# Mutating a minibinder against a ferric uptake regulator

The target is the ferric uptake regulation protein from Bacteroidales, a member of a family of bacterial metal-responsive transcription regulators. The site lies in its N-terminal region, where helices and loops present hydrophobic side chains flanked by charged ones.

Target sequence: MKAYDRLLAHNIKPSMQRIAIMGYLMDNRTHPSVDEIYTALSPSMPTLSKTTVYNTLKLFSEQGVASMLTIDDRNTNFDADTSPHAHFFCKKCGRIYDLDCPDFMKESESREIDDHQAMEVHLYYKGICKNCLRKDI

Starting minibinder, 94 residues: GLEEAEVTIRALVPDPDGKKTKPVELTRRVEIADADQGLIRLVKPDDSPDMLRLLAPAKIGIPIPDATATLKGKDYRVLALISAEGETFIELIN

Predicted complex (target, then binder):
């Protein structure tokens, strides 16, 4: 499913800017921040602002077409892959990696926990990634 | 679903060496992706040399100088063209 159709399927009115931002997320599995998305797109969208990028990504998260990641204390990051999976944040290099998830996350449906209705579950690992461990050896 | 129509785009595109421009006229089948925003989508991919040269300098939010379009008998200025995931979108403005 391409960016235009994906936005429609999630009740988001497509615009040129929304299509471009969604397409960037779908093409780049780097968990970009607002600043990274803005920097990548501003050459082709001179009127784009960081505020517009953030508001667009917040809308995408609210409508379930992308995930907002709060794994990095200094940045908000975004992921076009809304399927259940875990993330790893490297404290040394700042990279975010995708991980396969435990079985409890493979269920995308809401569930009851302690009389709350859970709408989403995030599993974040933080530490030193394999690439940084190799460089330290 | 989407309403189909025909668009005729008239523009000046750079020659391959970039030193001169030439007029082009492109007529293509499109779907009306969002009428209120002037958003149309090419029905099929177009990798013709003239289309690719039109796409290369295009920027979202900056009107393309000397680019106009006719859609359903009305004339528009071309505000943007993008190619995203093999789809070409065109934004028109009155």
């Amino acid at each position: 499913m391409k960016a235009y159709d994906r936005l429609l399927a999630h009740n988001i009115k497509p615009s040129m800017q929304r299509i471009a931002i969604m397409g960037y997320l779908m093409d780049n599995r780097t968990h970009p921040s607002v600043d990274e998305i803005y920097t990548a797109l501003s050459p082709s969208m001179p009127t784009l602002s960081k505020t517009t990028v953030y508001n667009t990504l917040k809308l995408f998260s609210e409508q379930g077409v992308a995930s907002m990641l709060t794994i990095d204390d200094r940045n908000t990051n975004f992921d076009a892959d809304t399927s259940p999976h875990a993330h790893f944040f490297c404290k040394k290099c700042g990279r975010i990696y995708d991980l396969d998830c435990p079985d409890f996350m493979k269920e995308s449906e809401s569930r009851e926990i302690d009389d709350h209705q859970a709408m989403e579950v995030h599993l974040y690992y933080k530490g030193i990634c394999k690439n940084c461990l190799r460089k330290d050896i | 679903g989407l309403e189909e129509a025909e668009v005729t785009i008239r523009a000046l595109v750079p020659d391959p060496d970039g030193k001169k421009t030439k007029p082009v006229e492109l007529t293509r089948r499109v779907e009306i992706a969002d009428a209120d925003q002037g958003l149309i989508r090419l029905v099929k991919p177009d990798d013709s040399p003239d289309m690719l040269r039109l796409l290369a300098p295009a920027k979202i939010g900056i009107p393309i100088p000397d680019a106009t379009a006719t859609l359903k008998g009305k004339d528009y200025r071309v505000l943007a063209l993008i190619s995203a995931e093999g789809e070409t979108f065109i934004e028109l403005i009155n």

On the target, the site includes the hydrophobic Y4, M16 and I19, the charged K2, D5, K13 and D27, and the stretch from P43 to T47. All structures and binding effects described here are computed, not measured. Each round mutates the baseline, meaning the best design so far, and is judged against it.

## Round 1

Problem: Binder loop residue E85 lies against target K2, hydrogen-bonds with K2 and A3, and sits near the like-charged D27. What does E85R do?

Solution: Predicted affinity is much lower, and the starting design remains the baseline. No reliable binding pose emerges. Although arginine could complement D27, it may be too long here or be repelled by K2.

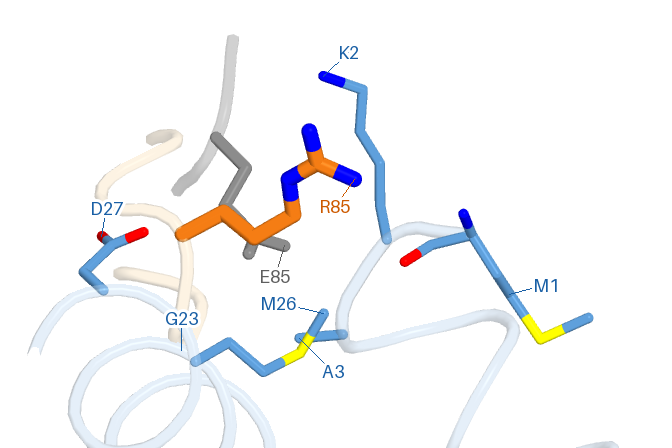
E85R overlaid on the baseline pose, with the old side chain gray, the new one orange and target residues, including K2, A3 and D27, blue. The close-ups each come from a single predicted structure, whose polar contacts are dashed; a bond that most other predictions lack is treated as absent in the text.

## Round 2

Problem: Binder loop residue D36 grazes target K13, and strand residue A84 grazes target I19. How does D36I+A84R fare?

Solution: The modelled interface deteriorates sharply, leaving the binder's placement uncertain. Losing an acid near K13 or putting a charge beside I19 could each be responsible.

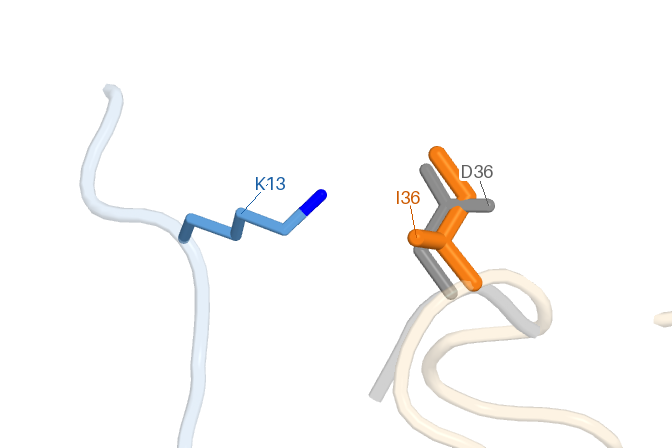
D36I overlaid on the baseline pose beside target K13.

## Round 3

Problem: The binder's G61, in a loop, and A80, on a strand, make marginal contact with target T47 and M16, respectively. What follows from G61W+A80L?

Solution: The predicted effect is strongly negative. There is no dependable pose to inspect, but the larger residues may crowd the interface, or the loop may need glycine's flexibility.

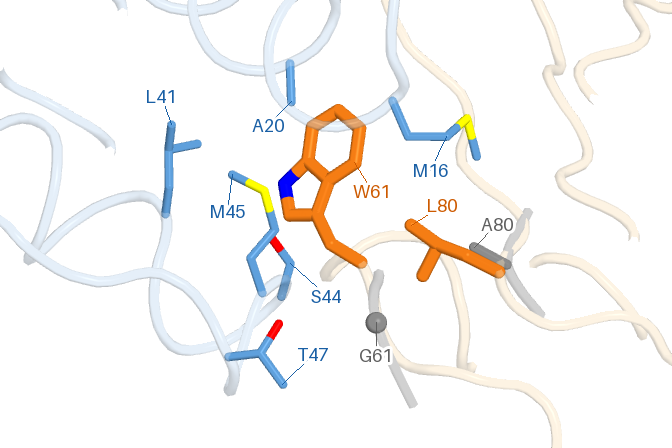
G61W+A80L overlaid on the baseline pose near target M16, S44, M45 and T47.

## Round 4

Problem: Binder strand residue D34 forms a salt bridge with target K13. What is the effect of D34W?

Solution: Predicted affinity is lower, and the binder cannot be placed with confidence. Tryptophan has no charge to pair with lysine, which probably explains the loss.

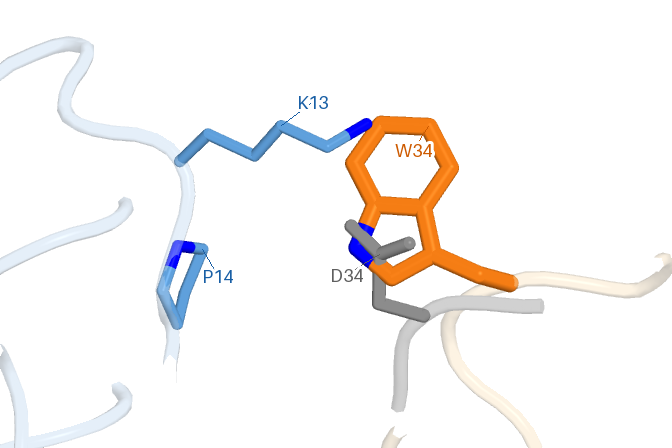
D34W overlaid on the baseline pose beside target K13 and P14.

## Round 5

Problem: Binder loop residue I62 rests on target P46, while strand residue I90 just reaches target M16. What happens with I62H+I90Q?

Solution: A large deterioration of the modelled interface follows, with no clear pose. Both mutations add polarity, which might weaken the proline contact or disturb the binder's own packing.

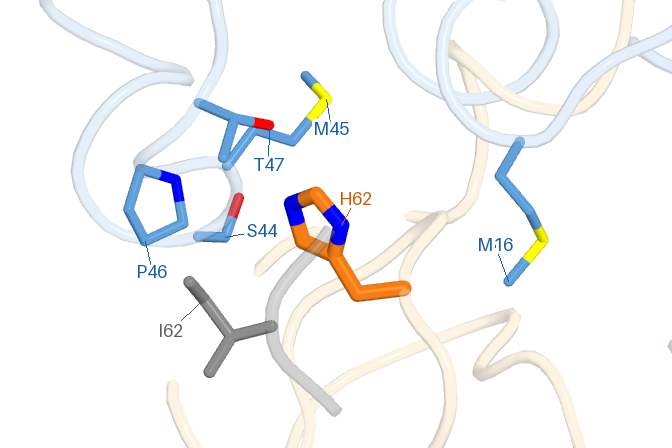
I62H overlaid on the baseline pose near target M45, P46 and T47.

## Round 6

Problem: Binder loop residue Q37 touches target K13 and S15 and hydrogen-bonds to the backbone of P14. How does Q37L compare?

Solution: The predicted effect is negative, and the new contacts are uncertain. Leucine is similar in size but cannot make that side-chain hydrogen bond, suggesting that the amide matters.

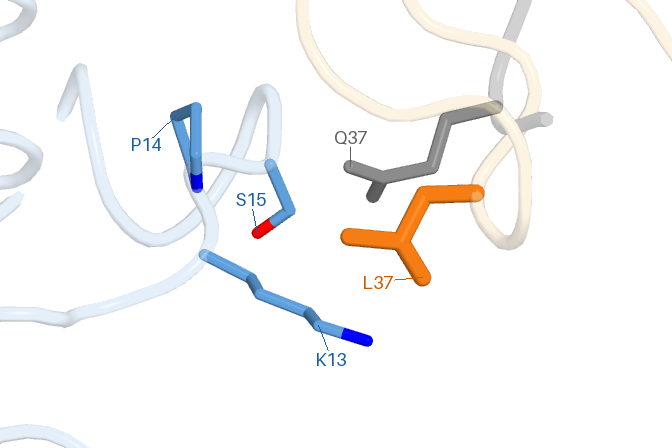
Q37L with target K13, P14 and S15.

## Round 7

Problem: Binder loop residue I60 nestles against target M16 and M45 and shares a backbone hydrogen bond with S44. Binder E85 engages target K2 and A3. What does I60V+E85F do?

Solution: The modelled interface deteriorates, and no trustworthy pose results. Valine may reach the methionines less well, and phenylalanine cannot reproduce the side-chain bond to A3. This round cannot separate the two.

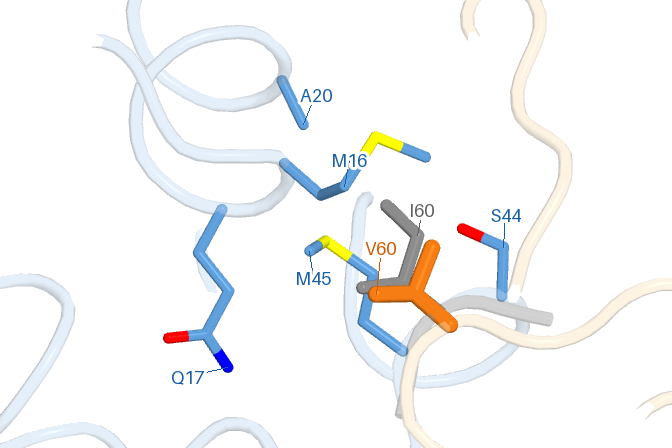
I60V with target M16, S44 and M45.

## Round 8

Problem: Binder K59 hydrogen-bonds to the backbone of target P43 and leans on P46. In the same binder loop, G61 skims target T47. How does K59Q+G61Y fare?

Solution: Predicted affinity is far lower, with the pose unresolved. As in round 3, an aromatic residue replaces G61 and may distort the loop, though neither round tests that alone.

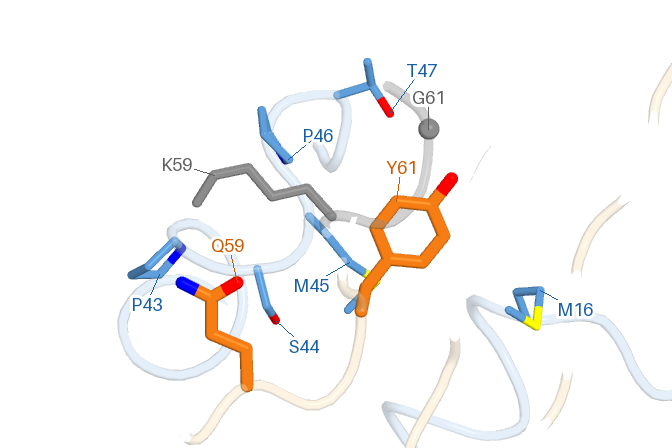
K59Q+G61Y overlaid on the baseline pose near target P43, P46 and T47.

## Round 9

Problem: Binder strand residue E91 lies against target M16. What does E91W change?

Solution: The mutation has a large negative predicted effect and yields no convincing pose. Aromatic rings often pair well with methionine, but this position may lack room for one.

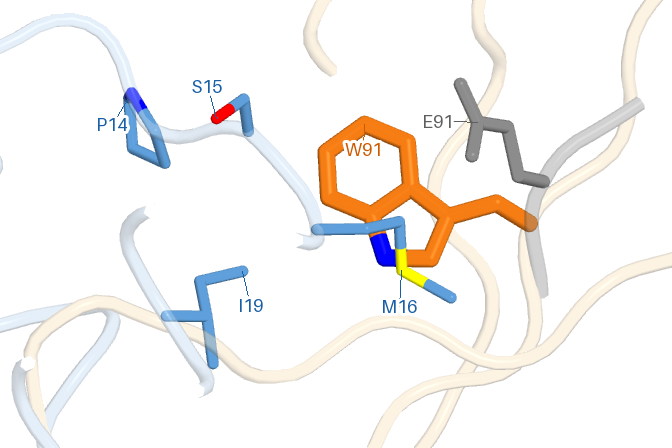
E91W overlaid on the baseline pose near target S15, M16 and I19.

## Round 10

Problem: The baseline is still the starting design, whose E85 hydrogen-bonds with target K2 and A3, close to D27. What is the effect of E85Q?

Solution: The modelled interface improves greatly, and E85Q enters the baseline. Q85 keeps the bonds to K2 and A3, adds one to D27, and touches target G23 and M26. The neutral amide probably turns a repulsion into a hydrogen bond while preserving a shape that arginine and phenylalanine do not match.

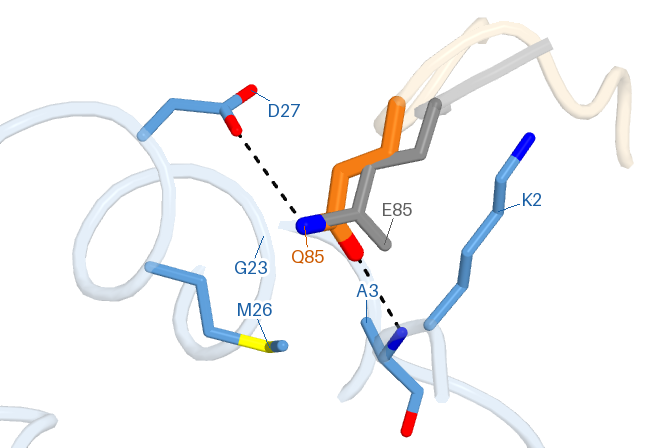
E85Q with target K2, A3, G23, M26 and D27.

## Round 11

Problem: On neighbouring binder strands, I82 contacts target M16 and E87 contacts target K2. What happens with I82S+E87N?

Solution: Predicted affinity is much lower, so the baseline keeps only E85Q. The variant has no well-defined pose. Serine may leave M16 poorly covered, and asparagine gives up a potentially helpful charge near K2.

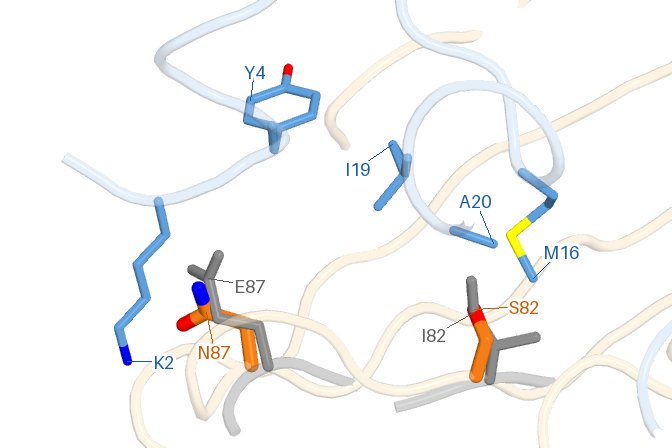
I82S+E87N overlaid on the baseline pose near target K2, Y4, M16 and I19.

## Round 12

Problem: Binder strand residue A33 touches target Y4 and hydrogen-bonds to it through the backbone. Binder Q85 bonds with target K2, A3 and D27. How does A33L+Q85F compare?

Solution: The modelled interface deteriorates severely. L33 still touches Y4, and F85 lies against G23 and D27, but all those hydrogen bonds disappear. Binder L2 also loses target Y4, Q37 loses target S15, and R41 loses its salt bridge to target D5. The missing polar interactions are a likely cause, and either mutation may contribute.

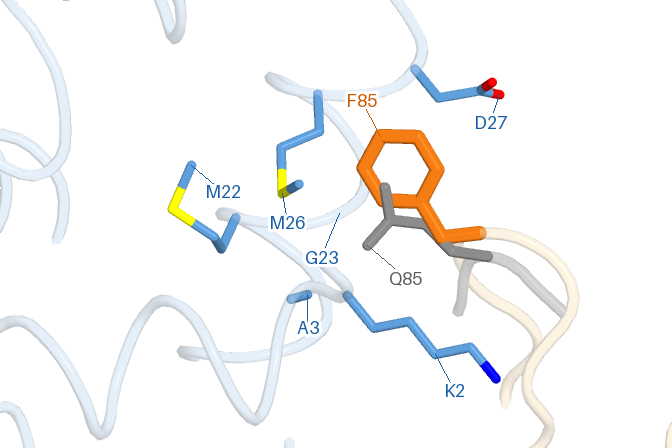
Q85F with target K2, A3, G23 and D27.

## Round 13

Problem: Binder A84 only brushes target I19. What does A84V do?

Solution: Predicted affinity is essentially unchanged, and the baseline stays as it is. Valine now sits against I19, but the added hydrophobic contact seems too modest to matter alone.

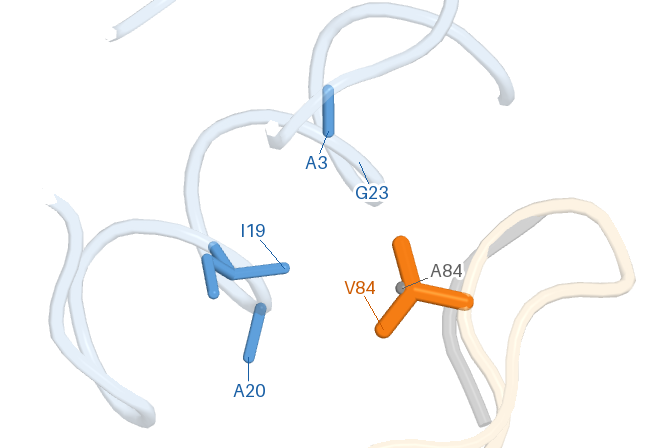
A84V with target A3, I19, A20 and G23.

## Round 14

Problem: Binder A84 lies at the edge of target I19, and E91 contacts target M16. What follows from A84W+E91W?

Solution: The predicted effect is strongly negative, with no credible pose. E91W alone is already damaging in round 9, so any crowding by W84 remains conjecture.

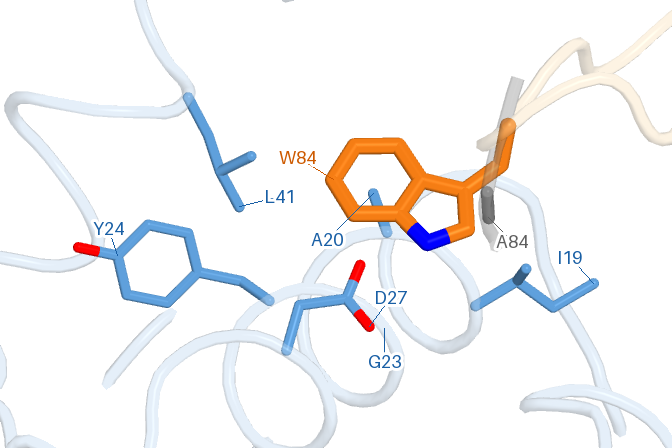
A84W with target I19, A20, G23 and Y24.

## Round 15

Problem: Binder A84 and E91 still face target I19 and M16, respectively. What follows from A84V+E91Q?

Solution: Predicted affinity is higher, and both mutations join E85Q in the baseline. V84 meets I19, and Q91 retains the M16 contact. Elsewhere, binder D36 gains a salt bridge with target K13, and Q85 shifts its packing from target M26 to D27. Since A84V alone is neutral, the gain probably depends on E91Q, by itself or together with valine. An uncharged side chain may suit the methionine better.

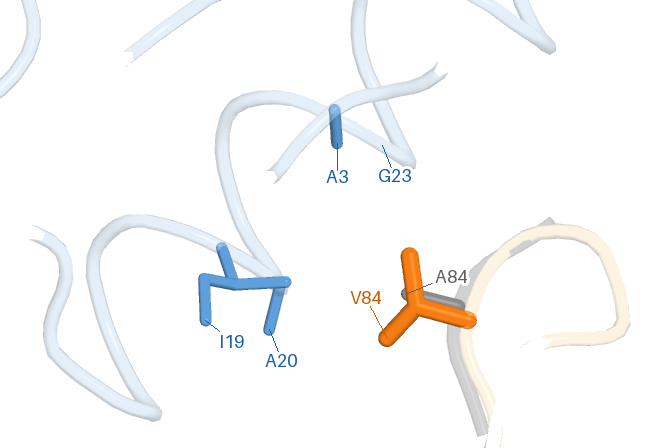
A84V beside target I19, with A3, A20 and G23 nearby.

## Round 16

Problem: Binder A80 makes only glancing contact with target M16. How does A80H fare?

Solution: The predicted effect is about neutral, and the mutation is not carried forward. H80 hardly engages M16 either. Binder G61 gains a backbone hydrogen bond with target P43, while K59 loses target P43 and P46, and I60 loses target M16. These changes may roughly cancel.

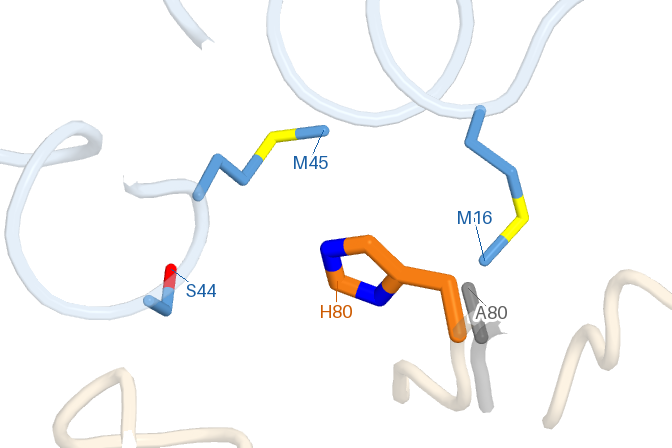
A80H with target M16, S44 and M45.

## Round 17

Problem: Binder I82 and Q91 both rest against target M16. What is the effect of I82V+Q91F?

Solution: The modelled interface deteriorates greatly, and the baseline stands. F91 still touches M16, but V82 has no consistent target contact, and the bridge from binder D36 to target K13 is lost. Shortening 82 and enlarging 91 are both plausible causes, echoing rounds 11 and 9.

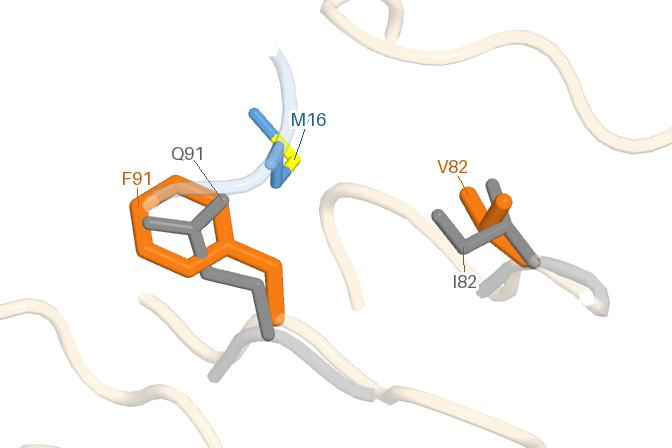
I82V+Q91F with target M16.

## Round 18

Problem: Binder A33 touches and hydrogen-bonds to target Y4, while strand residue F89 spans target Y4, M16 and I19. What does A33I+F89W do?

Solution: Predicted affinity stays about level, so neither mutation is kept. W89 contacts the same residues, and I33 touches Y4 without the hydrogen bond. Binder L39 gains contact with target S15, and binder A58 and I82 with target S44. Those gains may offset the losses, which also include binder L2 against target Y4 and binder D36 and Q37 against target K13.

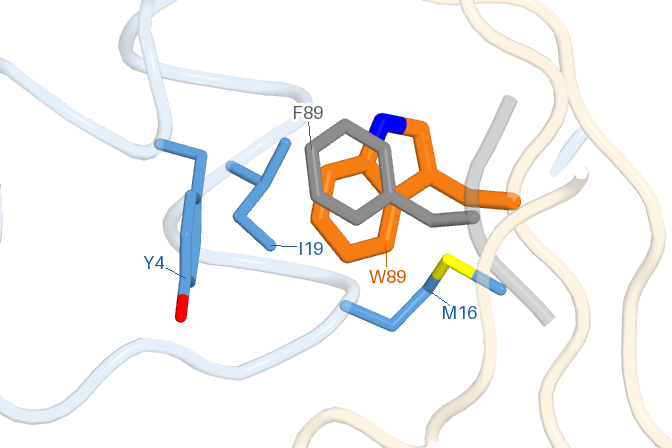
F89W with target Y4, M16 and I19.

## What this target wants from a binder

The best design overall is the round 15 variant, A84V+E85Q+E91Q. Its interface is confidently modelled, and its predicted affinity is much higher than that of the starting design.

Final sequence: GLEEAEVTIRALVPDPDGKKTKPVELTRRVEIADADQGLIRLVKPDDSPDMLRLLAPAKIGIPIPDATATLKGKDYRVLALISVQGETFIQLIN

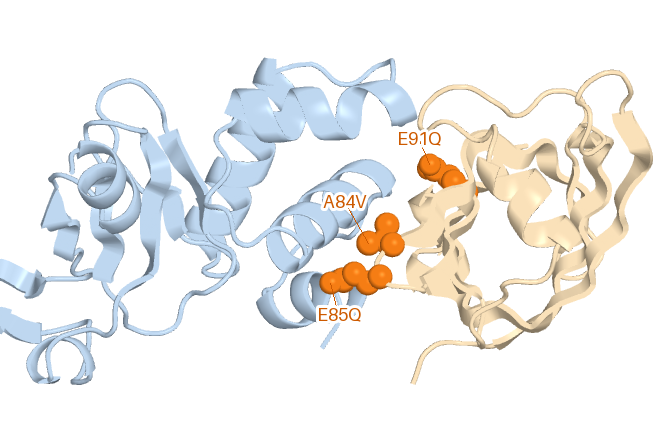
The final complex, with the target pale blue, the binder pale orange and the side chains of A84V+E85Q+E91Q as orange spheres.

The predictions favor hydrophobic coverage of target Y4, M16 and I19. Binder F89 spans that patch, L39, I60 and I82 surround M16, and V84 meets I19. Tryptophan is tolerated at binder position 89, at least alongside A33I.

They also favor neutral amides at the edges of the patch. The clearest case is binder Q85, which hydrogen-bonds with target K2, A3 and D27. Binder Q37 bonds to the backbone of target P14, and Q91 appears to suit target M16. Complementary charges complete the modelled interface, with binder D34 and D36 facing target K13 and binder R41 facing target D5, while the binder's 59–62 loop follows target P43 to P46.

On the binder, the predictions disfavor glutamate or arginine at 85, tryptophan at 34 or 91, and leucine at 37. With less certainty, because the evidence comes from paired mutations, they also argue against aromatics at 61 or 85, a polar residue at 62, a shorter side chain at 82 and a bulky one at 84.